The starting design is an 81-residue minibinder set against a CBS domain-containing protein from Actinomycetes.

Target sequence: MTRDPRTVAAAMVTAPWTHGCDLTVAGAREAFTDAHVHMLLLTDGGVLRGTLLRDDLAGATDPGGPALDLAPLAGRTVSPDSPVEEALALMREQGTRRLAVVDAGGHLRGLLCLKRTLDGFCSDADVRARALEHGGLHQIGQTGG

Starting binder: PEERPFEELPQEVQDFLRNFAGSKRRPMIEYDPEKDYYVVFRRNKSSSSPYDRNYYGILRYDEKLGRWLFFIAKPHYNYDQ

The binder's fourth strand pairs backbone to backbone with target G136 through I140, while its first helix covers target H138 and I140. Its second and third strands face both the target loop from A15 to T18 and the helix bearing R128 and L132. Its tail reaches toward target K115 and R116.

All structures here, and every gain, loss or tie, are computed rather than measured. Each candidate is built from and compared with the working design, the best so far.

## Candidate 1: H76->M

The bottom line on H76->M is much poorer predicted binding. The loop histidine only grazes target W17, whereas methionine rests against it. However, binder R42 loses its own contact with that ring and nearby hydrogen bonds rearrange, so the new packing may come at its neighbours' expense.

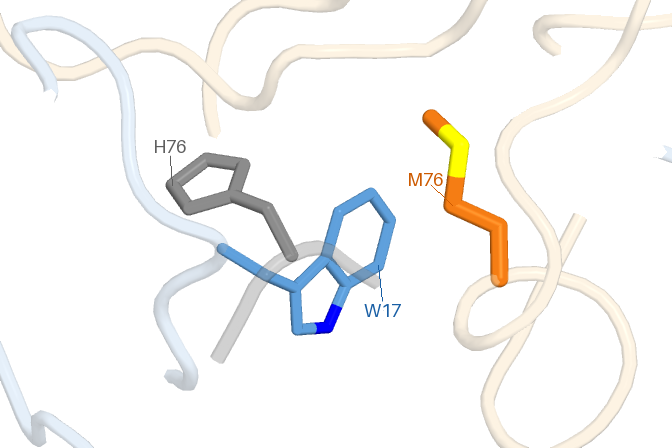
H76->M beside target W17, with the old binder laid onto the new pose: old side chain gray, new one orange, target residues blue. Dashes in these pictures mark polar contacts in a single prediction; the description keeps to bonds found in a majority of the models.

## Candidate 2: Y55->Q

After Y55->Q, the binder is expected to bind far more loosely. The third-strand tyrosine lies against target A15, V127 and R128 and shares a backbone hydrogen bond with A15. Glutamine keeps none of this, suggesting that a flexible polar chain cannot replace the broad ring.

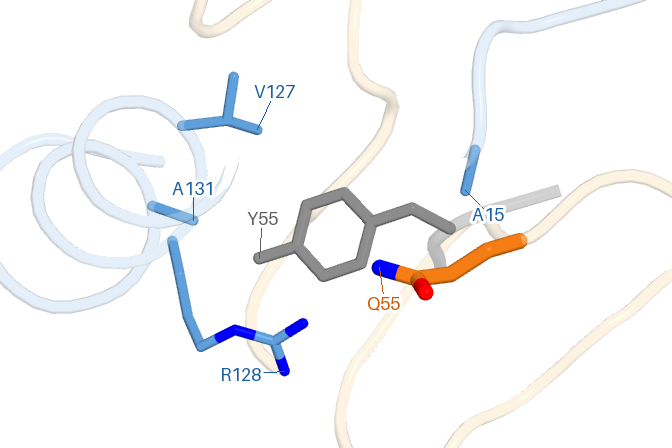
Y55->Q among target A15, V127, R128 and A131.

## Candidate 3: F20->L + Q81->S

The sequence containing F20->L + Q81->S is predicted to bind more loosely. Leucine preserves the first helix's contact with target H138, but the shorter serine at the tail gives up packing with target K115 and a backbone bond to R116. The tail is a plausible cause, though neither change is tested alone.

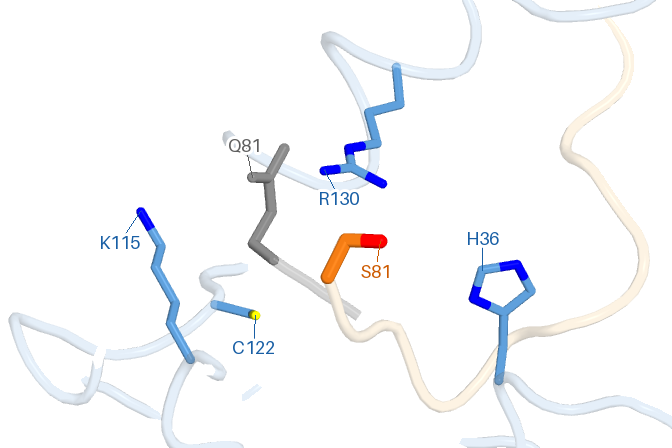
Q81->S with target H36, K115, C122 and R130.

## Candidate 4: R42->K

As a result of R42->K, predicted affinity falls sharply. The second-strand arginine leans on target W17, while lysine finds no lasting partner, and binder Y55 loses its backbone bond to target A15. Both residues are positive, so shape probably matters more than charge here.

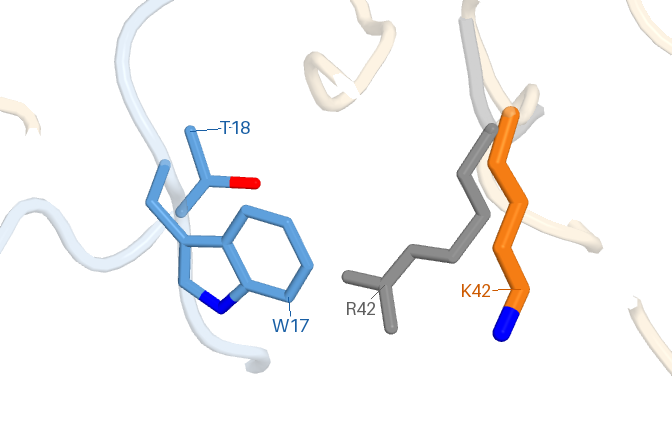
R42->K near target W17 and T18.

## Candidate 5: R53->H

The verdict on R53->H is much poorer predicted binding, with no reliable placement of the binder. The original loop arginine only skims target A15 and P16, so its contacts do not explain the drop.

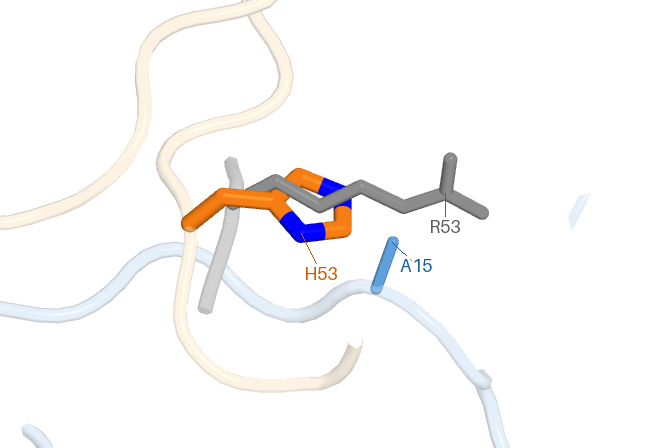
R53->H beside target A15.

## Candidate 6: V13->L + F70->L

After V13->L + F70->L, the binder is expected to hold far more loosely, and its position becomes uncertain. Beforehand, helix residue V13 touches target I140, and strand residue F70 pairs with the backbone of target H138. Both stay hydrophobic, but enlarging one and shrinking the other may upset their fit.

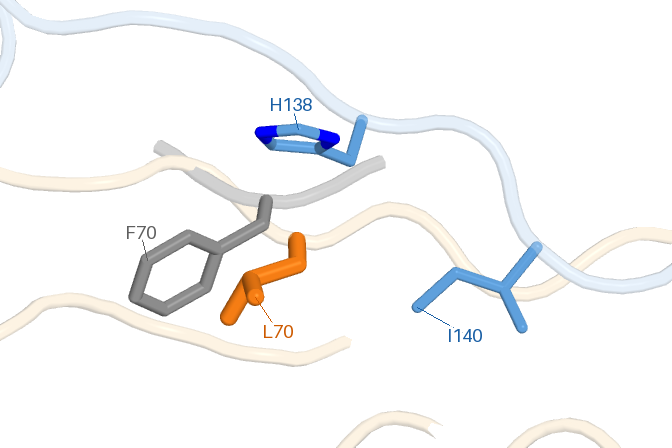
F70->L with target H138 and I140.

## Candidate 7: Y56->L

The sequence containing Y56->L is predicted to bind more tightly and becomes the working design. Like tyrosine, leucine reaches from the third strand to target W17. A compact nonpolar group may suit that ring better, but the contacts offer no clear reason: binder F20 even loses touch with target H138.

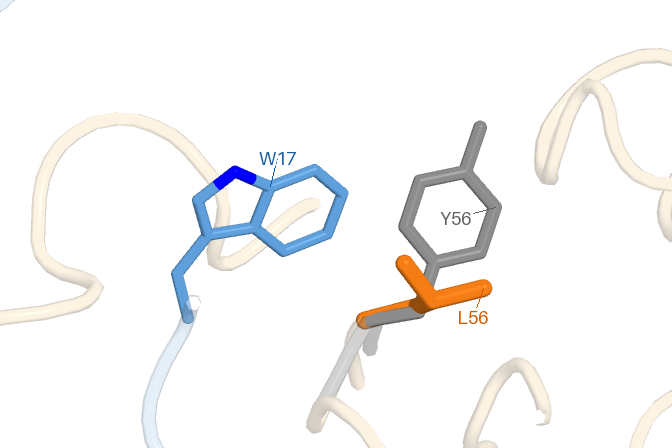
Y56->L beside target W17.

## Candidate 8: F16->V + F71->L

With F16->V + F71->L, computed affinity decreases. In the helix, valine keeps target I140 but loses H138; in the fourth strand, leucine keeps target L137 but loses L132. The smaller side chains seem unable to bridge what the rings span, though their separate costs are unknown.

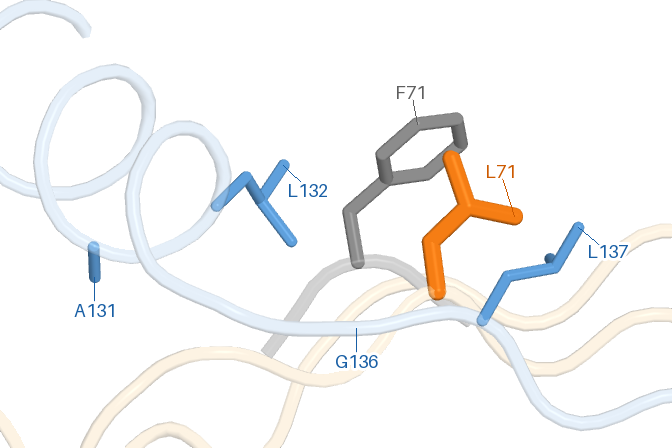
F71->L among target A131, L132, G136 and L137.

## Candidate 9: D52->L

The bottom line on D52->L is far poorer modelled binding, without a dependable bound arrangement. The loop aspartate sits against target G46 and hydrogen bonds to its backbone. Leucine's side chain has neither charge nor hydrogen-bonding groups, which may leave this loop unanchored.

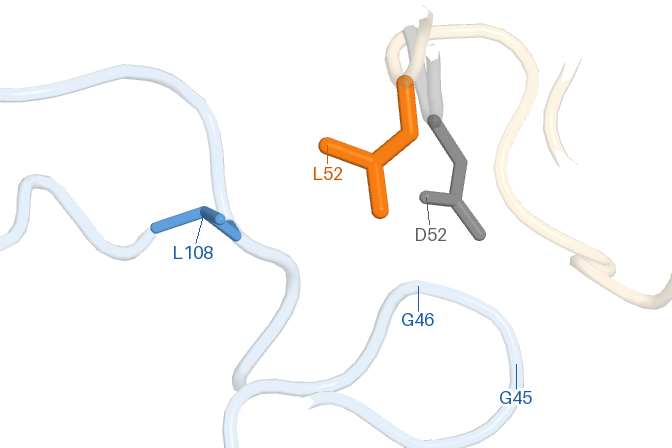
D52->L near target G45, G46 and L108.

## Candidate 10: V39->M

After V39->M, the binder is predicted to bind much more loosely. Both residues meet target R128 from the second strand, but binder Y37 now shifts from target L132 to R128, and hydrogen bonds to target A15 and P16 disappear. The longer side chain may crowd a close fit.

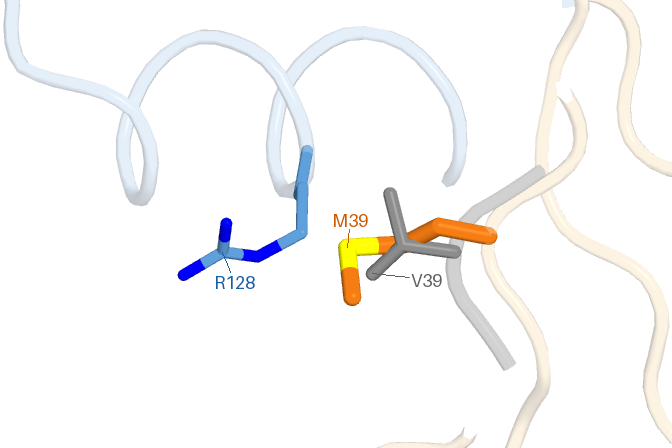
V39->M beside target R128.

## Candidate 11: F71->W

The sequence containing F71->W is expected to bind about as tightly as before. Tryptophan retains target L132 and L137 and also reaches A131. There appears to be room for a larger ring but little reward, and the working design keeps F71.

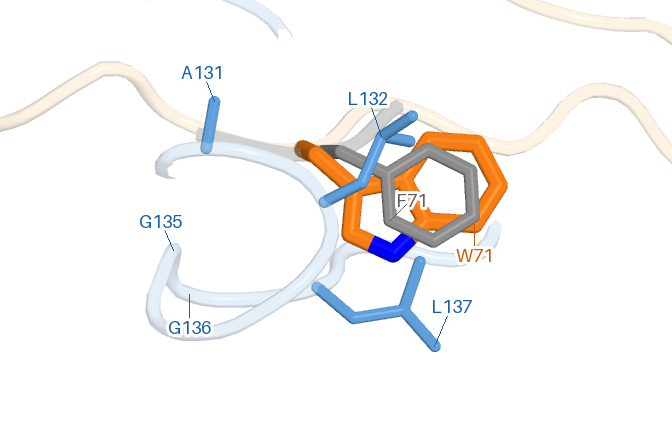
F71->W among target A131, L132 and L137.

## Candidate 12: E12->I

With E12->I, predicted affinity holds. This helix position only brushes target I140 and G141 with either residue, so the added hydrophobic surface probably has little to cover. The change is not kept.

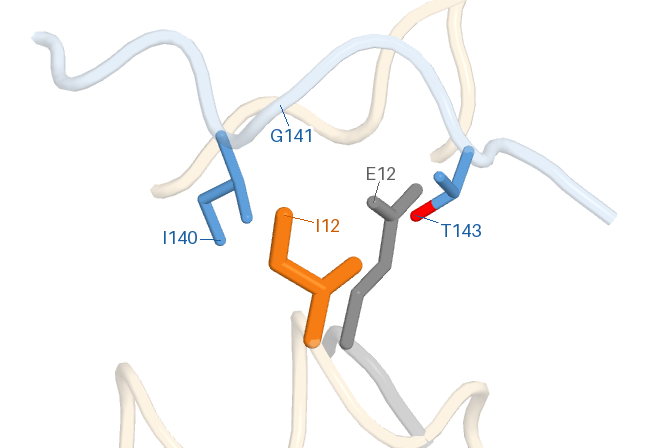
E12->I near target I140, G141 and T143.

## Candidate 13: D52->N + I58->K

The verdict on D52->N + I58->K is far poorer predicted binding, with no trustworthy docked position. Asparagine removes the loop's charge beside target G46. Lysine puts a positive charge where the third-strand isoleucine meets target L132 and the positive R128. Either change could be responsible.

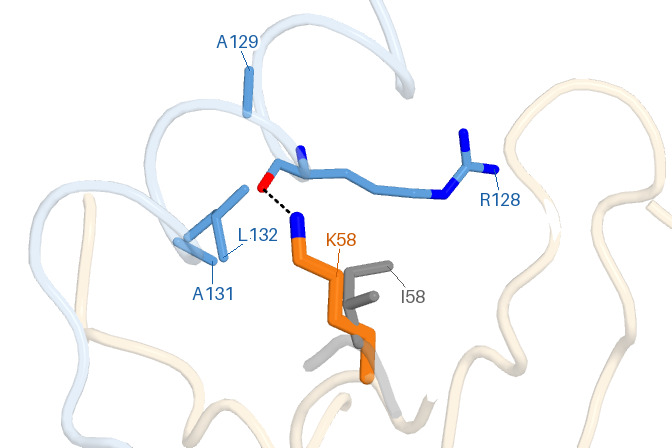
I58->K with target R128, A129, A131 and L132.

## Candidate 14: Y55->F

After Y55->F, the binder is expected to bind tighter, and the change joins Y56->L in the working design. Phenylalanine preserves the backbone bond to target A15 and the packing with V127 and R128, and adds A131. Dropping the hydroxyl may let the ring settle better against the target helix.

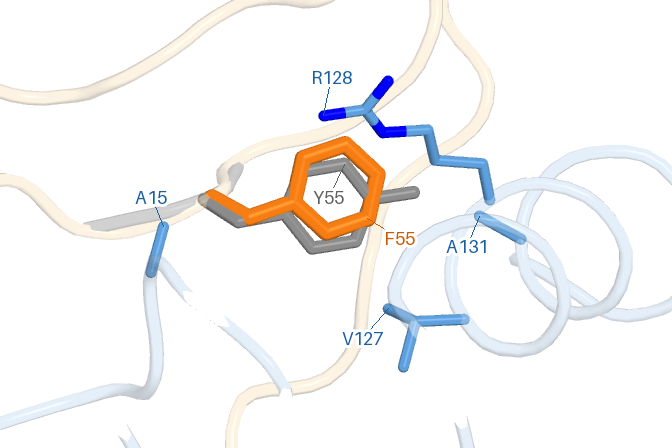
Y55->F among target A15, V127, R128 and A131.

## Candidate 15: R42->D + N54->F

The sequence containing R42->D + N54->F is predicted to bind more loosely. Aspartate loses arginine's hold on target W17. In the third strand, phenylalanine still touches that tryptophan but forfeits asparagine's hydrogen bonds to target P16 and T18. Both losses may contribute.

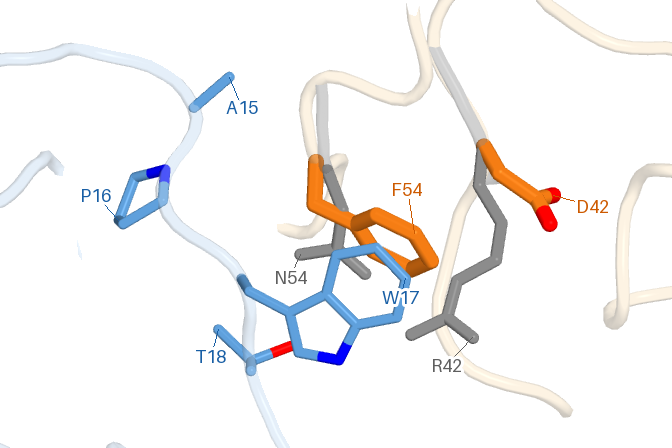
R42->D + N54->F along target A15 to T18.

## Candidate 16: W68->H + F70->D

As a result of W68->H + F70->D, computed affinity drops steeply. The fourth strand loses its backbone bonds to target I140 and H138. Although those bonds use no side-chain atoms, the large aromatic groups may help hold the strand where it can form them.

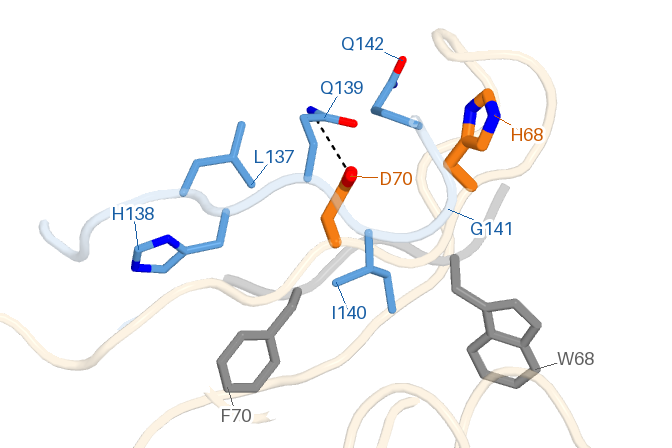
W68->H + F70->D along target L137 to Q142, with the old binder laid onto the new pose.

## Candidate 17: N44->R

The bottom line on N44->R is essentially unaffected predicted binding. The second-strand asparagine skims target T18. The longer arginine also approaches target H19 and G20 but engages none of them firmly, and the working design keeps N44.

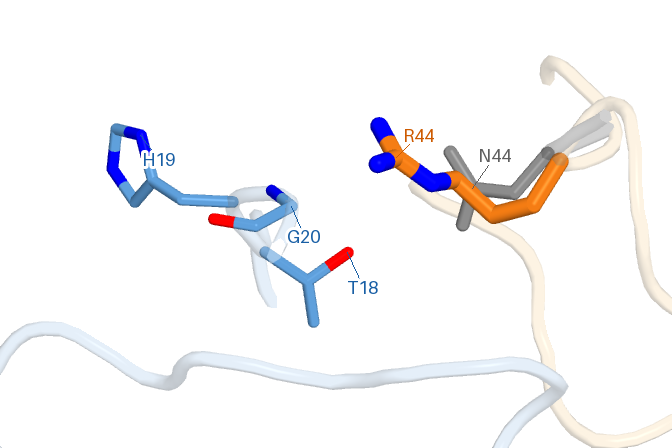
N44->R near target T18, H19 and G20.

## Candidate 18: R42->I + I72->A

After R42->I + I72->A, the binder is expected to bind tighter, and both changes enter the working design. Isoleucine offers target W17 a nonpolar surface, while the small alanine preserves the fourth strand's backbone bond to target G136. Binder F20 regains target H138, and binder N54 adds a bond to the backbone of target T18. The whole interface may sit better, but neither change can be credited alone.

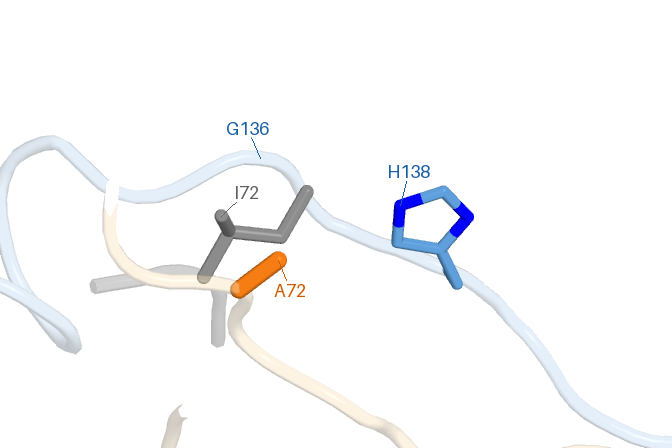
I72->A beside target G136 and H138.

## Candidate 19: L56->I + D80->E

The sequence containing L56->I + D80->E binds with about the same predicted tightness and is not kept. Isoleucine, branched nearer the backbone, slips off target W17, and the longer glutamate loses the tail's salt bridge to target R98. The contacts do not show why this costs so little.

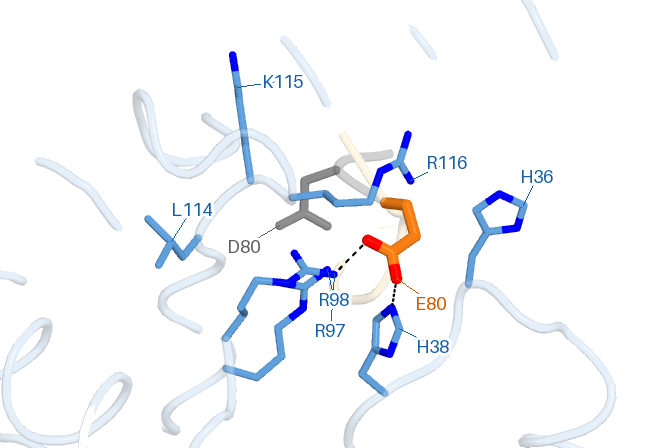
D80->E near target H38, R97, R98 and R116.

## What this target wants

The best design is candidate 18, which carries R42->I + Y55->F + Y56->L + I72->A and is predicted to bind far better than the start.

Final binder: PEERPFEELPQEVQDFLRNFAGSKRRPMIEYDPEKDYYVVFIRNKSSSSPYDRNFLGILRYDEKLGRWLFFAAKPHYNYDQ

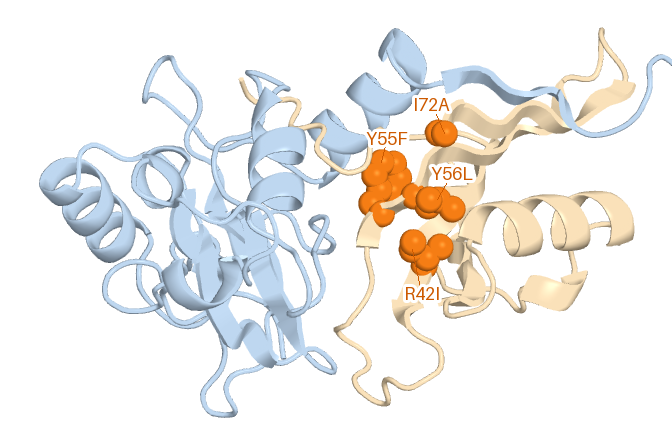
The final complex, with the target pale blue, the binder pale orange and side chains that differ from the start as orange spheres.

The predictions favor a binder strand paired with target G136 to I140, with aromatic residues at binder positions 68, 70 and 71 and V13, F16 and F20 alongside. Alanine suffices at 72. Against the target helix, they favor phenylalanine at binder position 55, with compact V39 and nonpolar I58. Around target W17, the preferred combination is binder I42 and L56 for packing and N54 for hydrogen bonds, while binder D52 meets target G46.

They argue against trading the interface's aromatic rings for smaller or polar groups, although much of that evidence comes from paired changes. They also disfavor methionine at binder positions 39 and 76, lysine at 42, leucine at 52 and histidine at 53. Extra contact alone is a poor guide, especially when it costs hydrogen bonds to the target's A15 to T18 loop.